Fitting an antibody to the charged strand of a Thermotoga DUF2922 protein

How does an antibody grip a surface where long, charged side chains sit right beside greasy ones, along a strand with backbone hydrogen bonds to offer? Any polar group it buries gives up water and needs a partner in return. That is the problem posed by our target, a DUF2922 domain-containing protein from Thermotoga.

Here is the target sequence: MKRLYMDFYNEAEGKRRRIIVNSPADGLTADQVQTAMQTLLDSKVLEGYAIDRAVIVETNSNEFFDLIH

And here is the starting antibody Fv: VH: EVQLVQSGAEVKKPGASVKVSCKASGYTFTSGSIHWVRQAPGQGLEWIGGIALKSGFIKYRQKFQGRVTMTADTSTSTVYMELSSLRSEDTAVYYCAREPGYDDPGSAGNYIDVWGQGTLVTVSS VL: DVQVTQSPSSLSASVGDRVTITCRSSQSLGDWIQFADLSWYLHKPGKAPQLLIYEISTRASGVPDRFSGSGSGTDFTLTISSLQPEDFATYYCMQDYEDSLTFGQGTKVEIK

Backbone model:
């Protein structure tokens, strides 16, 4: 499962906020992500926040055994 | 090991005040926030308010505004919650609870990772 | 000013059943974009609450993998894939928004 984490911070209040995009498009560039984050900053819910970081996390599991179930 | 250790149970009469302490250990005290959450008998969890320890920013749930005061003493790594003008409805178990700070490089979400053991406050005539 | 509505308020299930609890937030950014500030807690009588899931779907340390969380838009779920006798408890979702915590009403899970 692939997720994009977009992290914002509010220096004045000492707070952080993370926004998750599920199943992000393949081939995203850093510039595309920064542009999307800037668009989100224009929302009321991120007033006073600034861009911190973004990361793609991919979680893969290979279960070899489940002898109980 | 991160721990929050609360003061002992209290029995109060209506109209009195109660002050519950929460001593933090095992982490940098000014990192993150301490919240107070209560549970009255037969009820769910109810947030009372919180204090962000780095900035000193405090927020109370509107319901408690005017009756609750939260303070911190960094020299003892202790947070206090004082609730005044007690009513029988304030009978509950009161928990302090830690929200980790944003200076933890692995986390940017907001959640409670550690809870105190709870303090029973009984308000009876 | 965020509202969090949890359902069901209670349920009964047998050991081994799959249990699903839902939580709906009044806060939305769109169908596939979510704030990560939703978490799930287990609370047993006489004990402190315990973190199960944070950031929607991340299990806390020591939490069995039969517990899983997911979310889409404003709808979030906690799933217990195979209910165990020790899983009887009340479960709460919580959203932290602008330094205010909002708990769901709770779901009491009773094991038959």
């Amino acid at each position: 499962m692939k997720r994009l984490y977009m992290d914002f911070y509010n220096e004045a209040e000492g707070k952080r906020r993370r926004i998750i995009v599920n199943s992000p498009a393949d081939g995203l560039t850093a510039d595309q992500v920064q542009t999307a984050m800037q668009t989100l900053l224009d929302s009321k819910v991120l007033e006073g926040y600034a861009i911190d970081r973004a990361v793609i996390v991919e979680t893969n599991s290979n279960e070899f055994f489940d002898l109980i179930h | 090991e991160v721990q929050l250790v609360q003061s002992g149970a209290e029995v109060k009469k209506p109209g009195a005040s109660v002050k519950v302490s929460c001593k933090a250990s095992g982490y940098t005290f000014t990192s993150g926030s301490i919240h107070w959450v209560r549970q009255a008998p037969g009820q769910g969890l109810e947030w009372i308010g919180g204090i962000a320890l780095k900035s000193g920013f405090i927020k109370y749930r509107q319901k408690f505004q005017g009756r609750v005061t939260m303070t911190a003493d960094t020299s003892t790594s202790t947070v206090y919650m004082e609730l005044s003008s007690l009513r029988s409805e304030d009978t509950a178990v009161y928990y302090c609870a830690r929200e980790p700070g944003y200076d933890d490089p692995g986390s940017a979400g907001n959640y409670i990772d550690v809870w105190g053991q709870g303090t029973l406050v009984t308000v009876s005539s | 000013d965020v509202q969090v509505t949890q359902s069901p308020s209670s349920l009964s299930a047998s050991v081994g059943d799959r249990v699903t609890i839902t939580c709906r937030s009044s806060q939305s950014l769109g169908d596939w974009i979510q704030f990560a500030d939703l978490s799930w807690y287990l609370h047993k009588p006489g004990k402190a609450p315990q973190l199960l899931i944070y950031e929607i779907s991340t299990r806390a340390s020591g939490v069995p993998d039969r517990f899983s969380g997911s979310g889409s838009g404003t709808d979030f779920t906690l799933t217990i894939s195979s209910l165990q006798p020790e899983d009887f408890a009340t479960y709460y979702c919580m959203q932290d928004y602008e330094d205010s915590l909002t708990f769901g009403q709770g779901t009491k899970v009773e094991i038959k």

All the complexes are predicted, and each effect on binding is computed from them rather than measured. Antibody residues carry H: or L: for the heavy or light chain and are numbered sequentially along each; target residues have no prefix.

At the start, CDR-L1 pairs its backbone with the target strand at Arg18, Ile20 and Asn22. Nearby, L:Asp37 forms a salt bridge with Arg17, as does L:Glu55 with Arg18, while CDR-H3 lies across Arg16. Each mutant is made from, and compared with, the best design so far, which we call the template.

We begin with L:A36H, and the modelled interface deteriorates. This CDR-L1 alanine shares a backbone hydrogen bond with Arg18 and nestles against Arg18 and Ile20. With histidine, the antibody can no longer be placed reliably on the target. Probably a ring is too large where the backbones come so close.

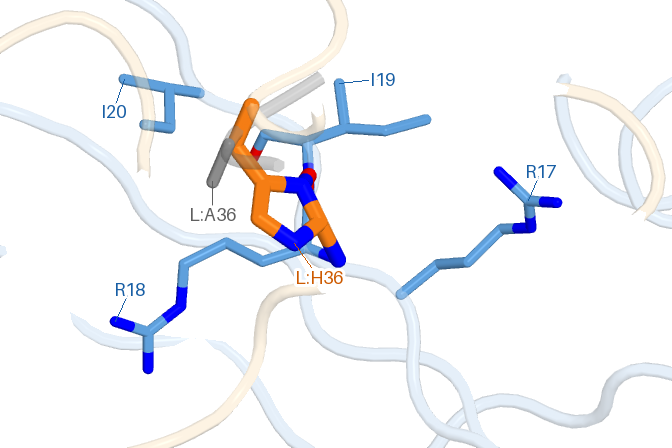
L:A36H beside target Arg18 and Ile20, with the old side chain gray, the new one orange and the target's residues blue. In every panel, a dashed line is a polar contact in that particular model; the text counts only contacts that most of the models share.

The double mutant H:Y102E + L:A36E is predicted to diminish binding. It replaces that same alanine along with a CDR-H3 tyrosine that covers Gly14, Lys15 and Arg16. Glutamates might seem natural beside so much positive charge, yet no trustworthy arrangement emerges. Lost packing or crowding could be responsible, and we cannot separate the swaps.

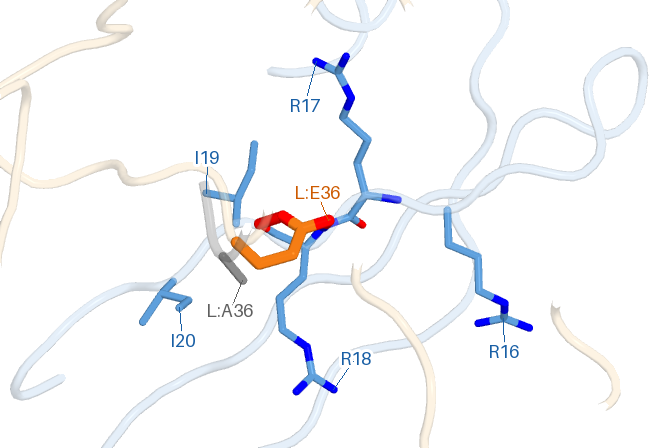
L:A36E and the target stretch from Arg16 to Ile20.

With H:S55T, the modelled interface improves. Serine at this CDR-H2 position only grazes Glu13. Threonine rests against Ala12 and Glu13 and hydrogen-bonds to the Glu13 backbone. Its extra methyl plausibly adds contact while orienting the hydroxyl. This mutant becomes the template.

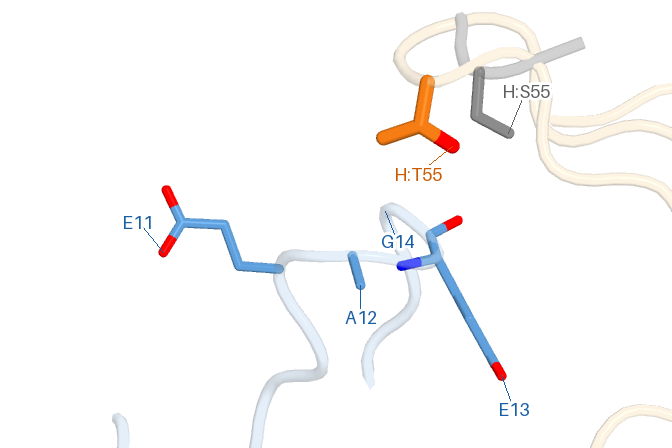
H:S55T near target Ala12 and Glu13.

Next, L:Q34L + L:D99S leaves predicted binding about the same. In CDR-L1, leucine keeps the backbone bond to Ile20 but loses glutamine's hydrogen bond to Asn22. In CDR-L3, aspartate sits near the like charge of Glu13 and bonds to Tyr49; serine bonds to Glu13 instead, still touching Lys15. H:Thr55 also loses its packing against Glu13. Gains and losses may cancel, and the template stays.

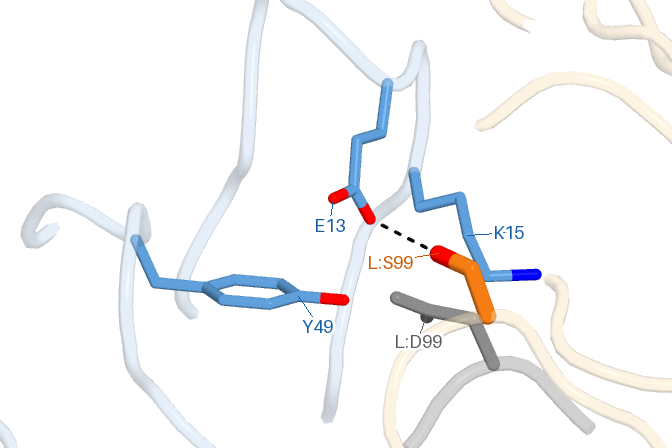
L:D99S among target Glu13, Lys15 and Tyr49.

The swap L:I33V is predicted to be harmless. Both residues merely brush Ile19, Ile20 and Val21 from CDR-L1, so there seems little packing to lose. The backbone bond from L:Trp32 to Asn22 disappears without evident cost. We keep isoleucine.

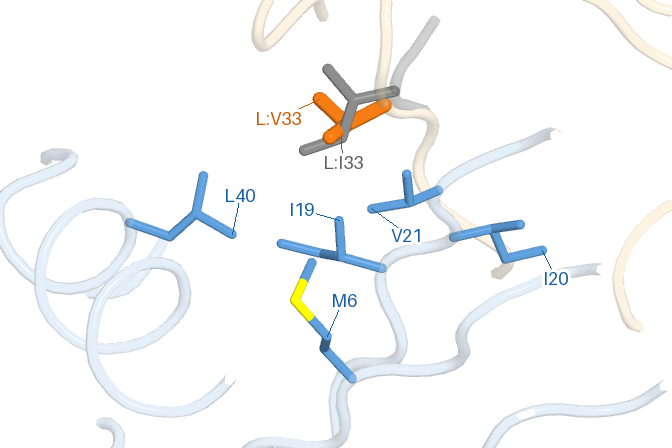
L:I33V with target Ile19, Ile20, Val21 and Leu40.

The modelled interaction gets weaker with L:E55D. The shorter CDR-L2 acid still forms a salt bridge with Arg18; elsewhere, H:Lys54 gains one with Eu11's carboxylate, that of Glu11, and H:Thr55 eases away from Glu13. These contacts do not clearly explain the loss, though glutamate's longer reach may allow a better fit. Glutamate stays.

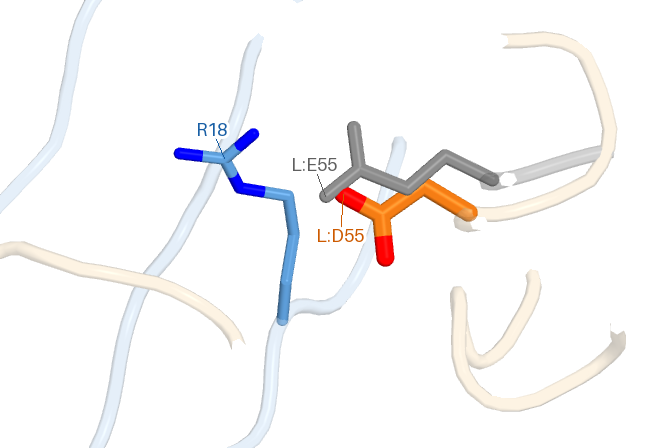
L:E55D opposite target Arg18.

L:E98N makes no real difference to the modelled interface and is set aside. This CDR-L3 glutamate skims Arg17 and Val45, and asparagine skims only Arg17. A charge this loosely engaged apparently contributes little.

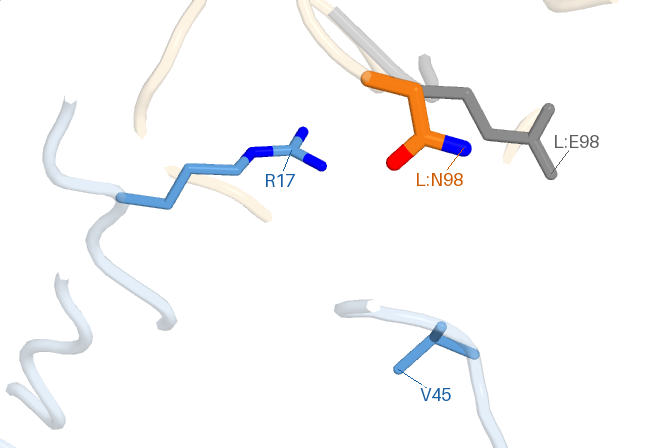
L:E98N with target Arg17 and Val45.

Now take L:D37P, which is predicted to be harmful. The CDR-L1 salt bridge to Arg17 goes, leaving proline in faint contact with Arg18. Although L:Asp99 picks up Arg17, the backbone bonds from L:Trp32 to Asn22 and from L:Ala36 to Arg18 are lost. Proline likely distorts the paired loop as well as removing a charge, and the template keeps aspartate.

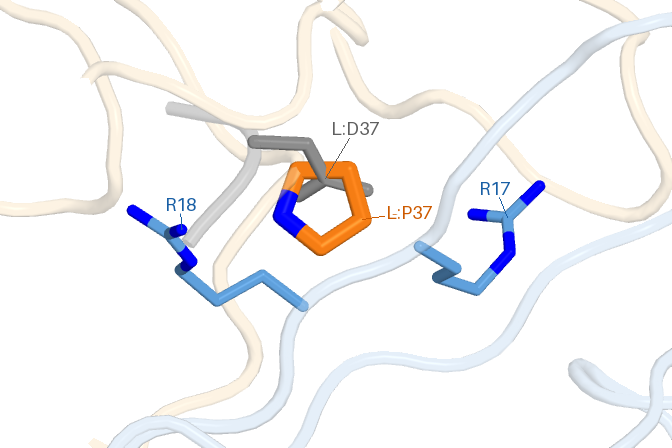
L:D37P beside target Arg17 and Arg18.

Predicted binding holds level with H:A52H + L:L29I. In CDR-H2, alanine hardly reaches Glu13, whereas histidine leans on Gly14 and hydrogen-bonds to its backbone. In CDR-L1, isoleucine meets Ile19 as leucine does. So a new hydrogen bond need not bring a net gain, and neither swap is retained.

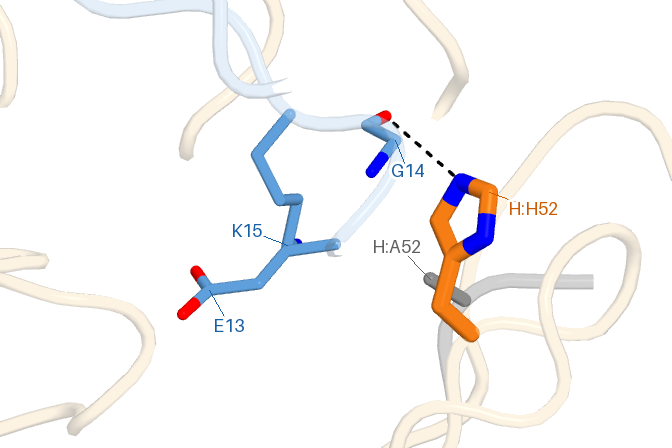
H:A52H near target Glu13, Gly14 and Lys15.

With L:I33L, the modelled interaction is essentially unchanged. Leucine settles against Ile19 and Val21, which isoleucine only brushes, while H:Thr55 loses its packing with Glu13. Together with the valine mutant, this suggests a position tolerant of different aliphatic shapes. The template stands.

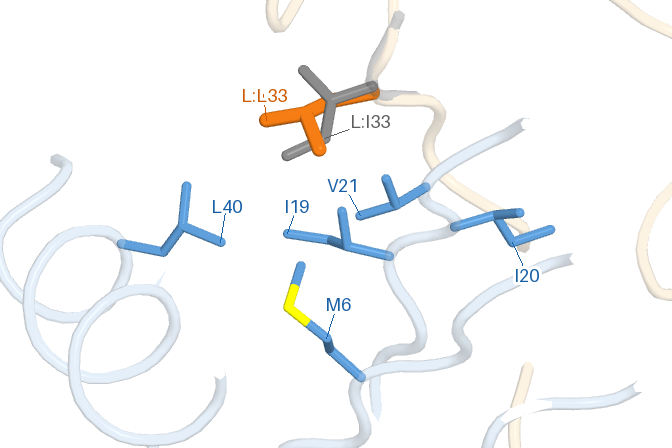
L:I33L with target Met6, Ile19, Val21 and Leu40.

L:F35I is predicted to be harmless. Like phenylalanine, isoleucine at this CDR-L1 position lies against Arg17, Ile19 and Val45. L:Leu29 shifts from Ile19 to Val45, and H:Thr55 again loosens from Glu13. Hydrophobic bulk seems sufficient without an aromatic ring, but with no gain, phenylalanine remains.

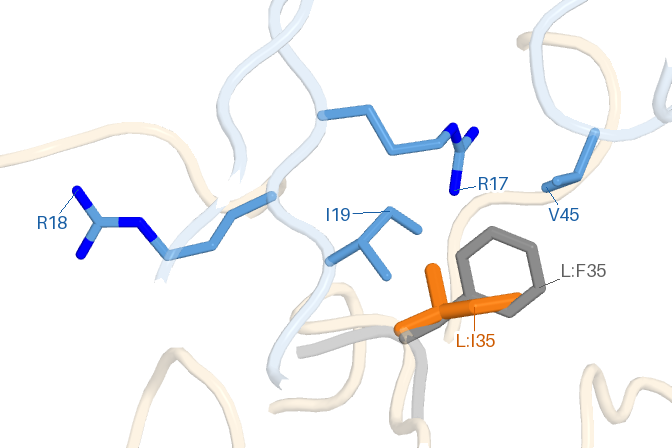
L:F35I among target Arg17, Ile19 and Val45.

The pair H:T55V + L:D99S is predicted to boost binding. Valine gives up threonine's hydrogen bond and Ala12 contact, and sits against Glu13 and Gly14. Serine gives up aspartate's contacts with Lys15 and Tyr49, but replaces a like charge near Glu13 with a hydrogen bond. Relief of repulsion is a plausible contribution, although the earlier pair containing L:D99S is neutral and neither swap is tested alone. Both enter the template.

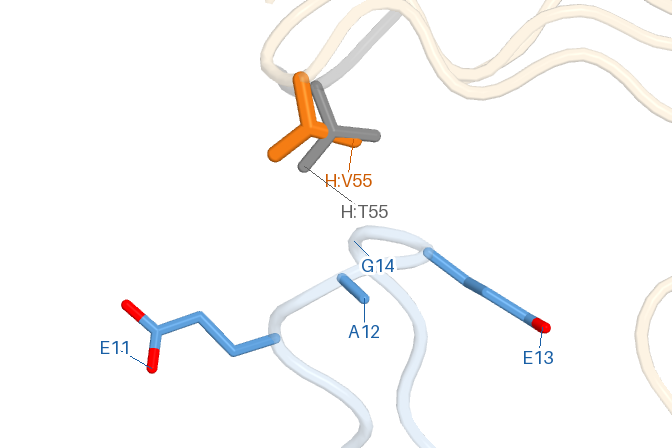
H:T55V alongside target Ala12, Glu13 and Gly14.

With L:F35D + L:D37Y, the modelled interface deteriorates. The new aspartate forms a salt bridge with Arg17 but abandons phenylalanine's contacts with Ile19 and Val45. Tyrosine loses the original Arg17 bridge and finds no lasting partner, and the L:Trp32 backbone bond to Asn22 goes too. Moving the charge seems a poor trade for hydrophobic cover, though either swap could be at fault. Both are dropped.

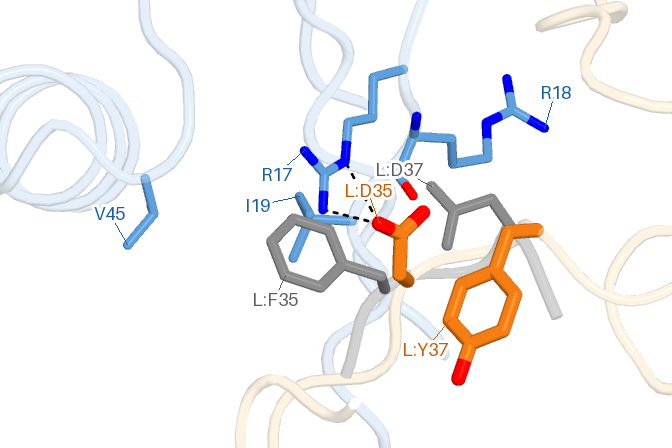
L:F35D + L:D37Y with target Arg17, Arg18, Ile19 and Val45.

L:R59L is predicted to be neutral and is not carried forward. Neither side chain engages the target consistently from this CDR-L2 position, which probably explains the indifference, even though L:Leu29 gains contact with Val45.

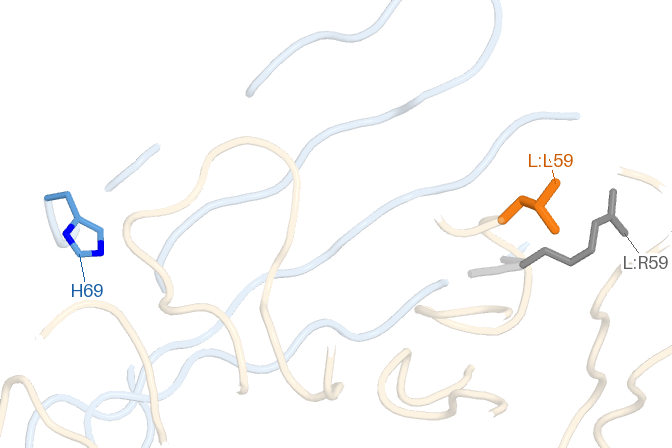
L:R59L shown with target His69.

With L:S57F, the modelled interaction gets stronger. Serine at this CDR-L2 position has no stable partner on the target, whereas phenylalanine reaches Arg3 and Ile20. A broad ring can suit both an aliphatic residue and the long side chain of arginine. L:Leu29 also gains Val45, and L:Gln34 adds a hydrogen bond to the Ile20 backbone. The template takes this swap.

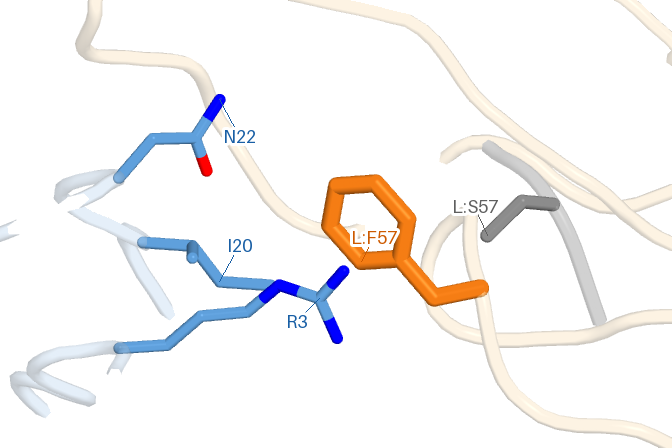
L:S57F near target Arg3, Ile20 and Asn22.

The mutant H:F57G + H:P105G is predicted to be helpful. In CDR-H2, removing the ring ends its contact with Glu13. In CDR-H3, glycine just reaches Arg53, where proline has no regular contact. Elsewhere, H:Asn110 gains a hydrogen bond to Lys15 and L:Ile33 meets Leu40, while H:Val55 leaves Gly14 and L:Ser99 loses its bond to Glu13. Perhaps smaller, more flexible residues let the loops resettle. The credit belongs to the pair, and both are kept.

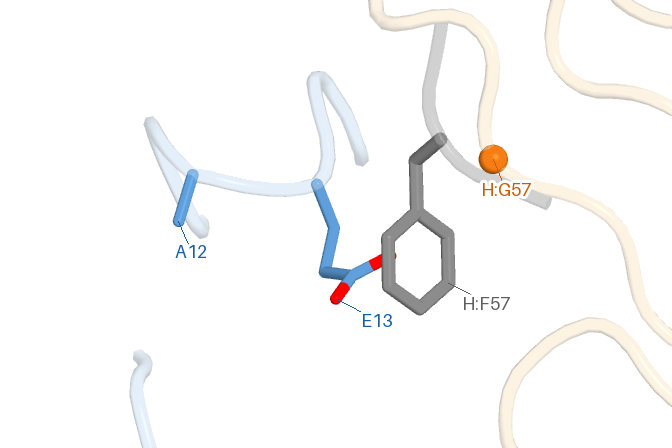
H:F57G beside target Ala12 and Glu13.

L:L29M is predicted to diminish binding. Leucine sits against Ile19 and Val45, but methionine only grazes Val45. Its CDR-L1 neighbours suffer too: L:Trp32 loses its backbone bond to Asn22, L:Ile33 its contact with Val21, and L:Gln34 its added bond to Ile20. Since isoleucine is tolerated in an earlier pair, a branched side chain may be what braces this loop. Leucine stays.

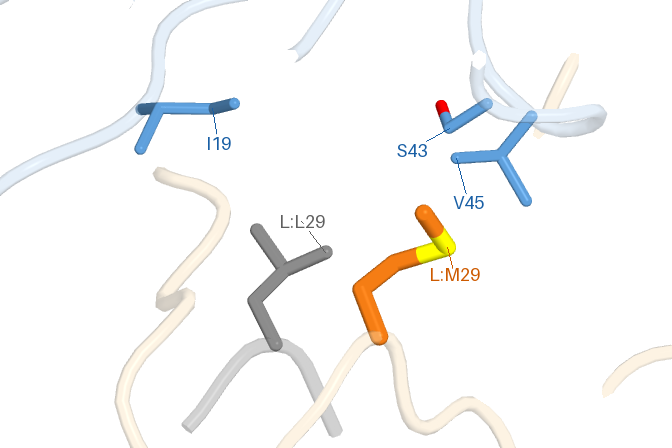
L:L29M with target Ile19, Ser43 and Val45.

The best design overall therefore carries H:S55V + H:F57G + H:P105G + L:S57F + L:D99S. Its modelled interface is far better than the starting one and is predicted with confidence.

Here is its sequence: VH: EVQLVQSGAEVKKPGASVKVSCKASGYTFTSGSIHWVRQAPGQGLEWIGGIALKVGGIKYRQKFQGRVTMTADTSTSTVYMELSSLRSEDTAVYYCAREPGYDDGGSAGNYIDVWGQGTLVTVSS VL: DVQVTQSPSSLSASVGDRVTITCRSSQSLGDWIQFADLSWYLHKPGKAPQLLIYEIFTRASGVPDRFSGSGSGTDFTLTISSLQPEDFATYYCMQDYESSLTFGQGTKVEIK

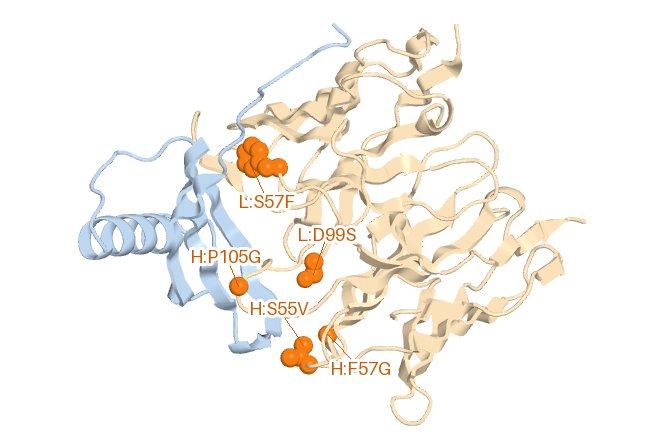
The whole final complex, with the target pale blue, the antibody pale orange and side chains that differ from the start as orange spheres.

So what does this target want? The predictions favor a CDR-L1 that pairs with the target strand through the backbones of L:Trp32, L:Gln34 and L:Ala36, the last with a small side chain. They favor hydrophobic cover for Ile19 and Val45, from a branched residue at L:29 and phenylalanine or isoleucine at L:35, plus a ring at L:57 reaching Arg3 and Ile20.

The target's basic residues call for well-placed partners: L:Asp37 for Arg17, and the longer acid L:Glu55 for Arg18. In the best model, H:Glu99, H:Asn110 and L:Asp96 attend to Lys15, while H:Tyr102 and H:Ala108 cover Arg16. Valine at H:55 with uncharged serine at L:99 is favored near Glu13, and glycines at H:57 and H:105 are likewise favored as a pair.

The predictions argue against bulk at L:36, proline at L:37, methionine at L:29 and a shortened acid at L:55. They also caution against trading packing residues for acids simply because the target strand is positively charged.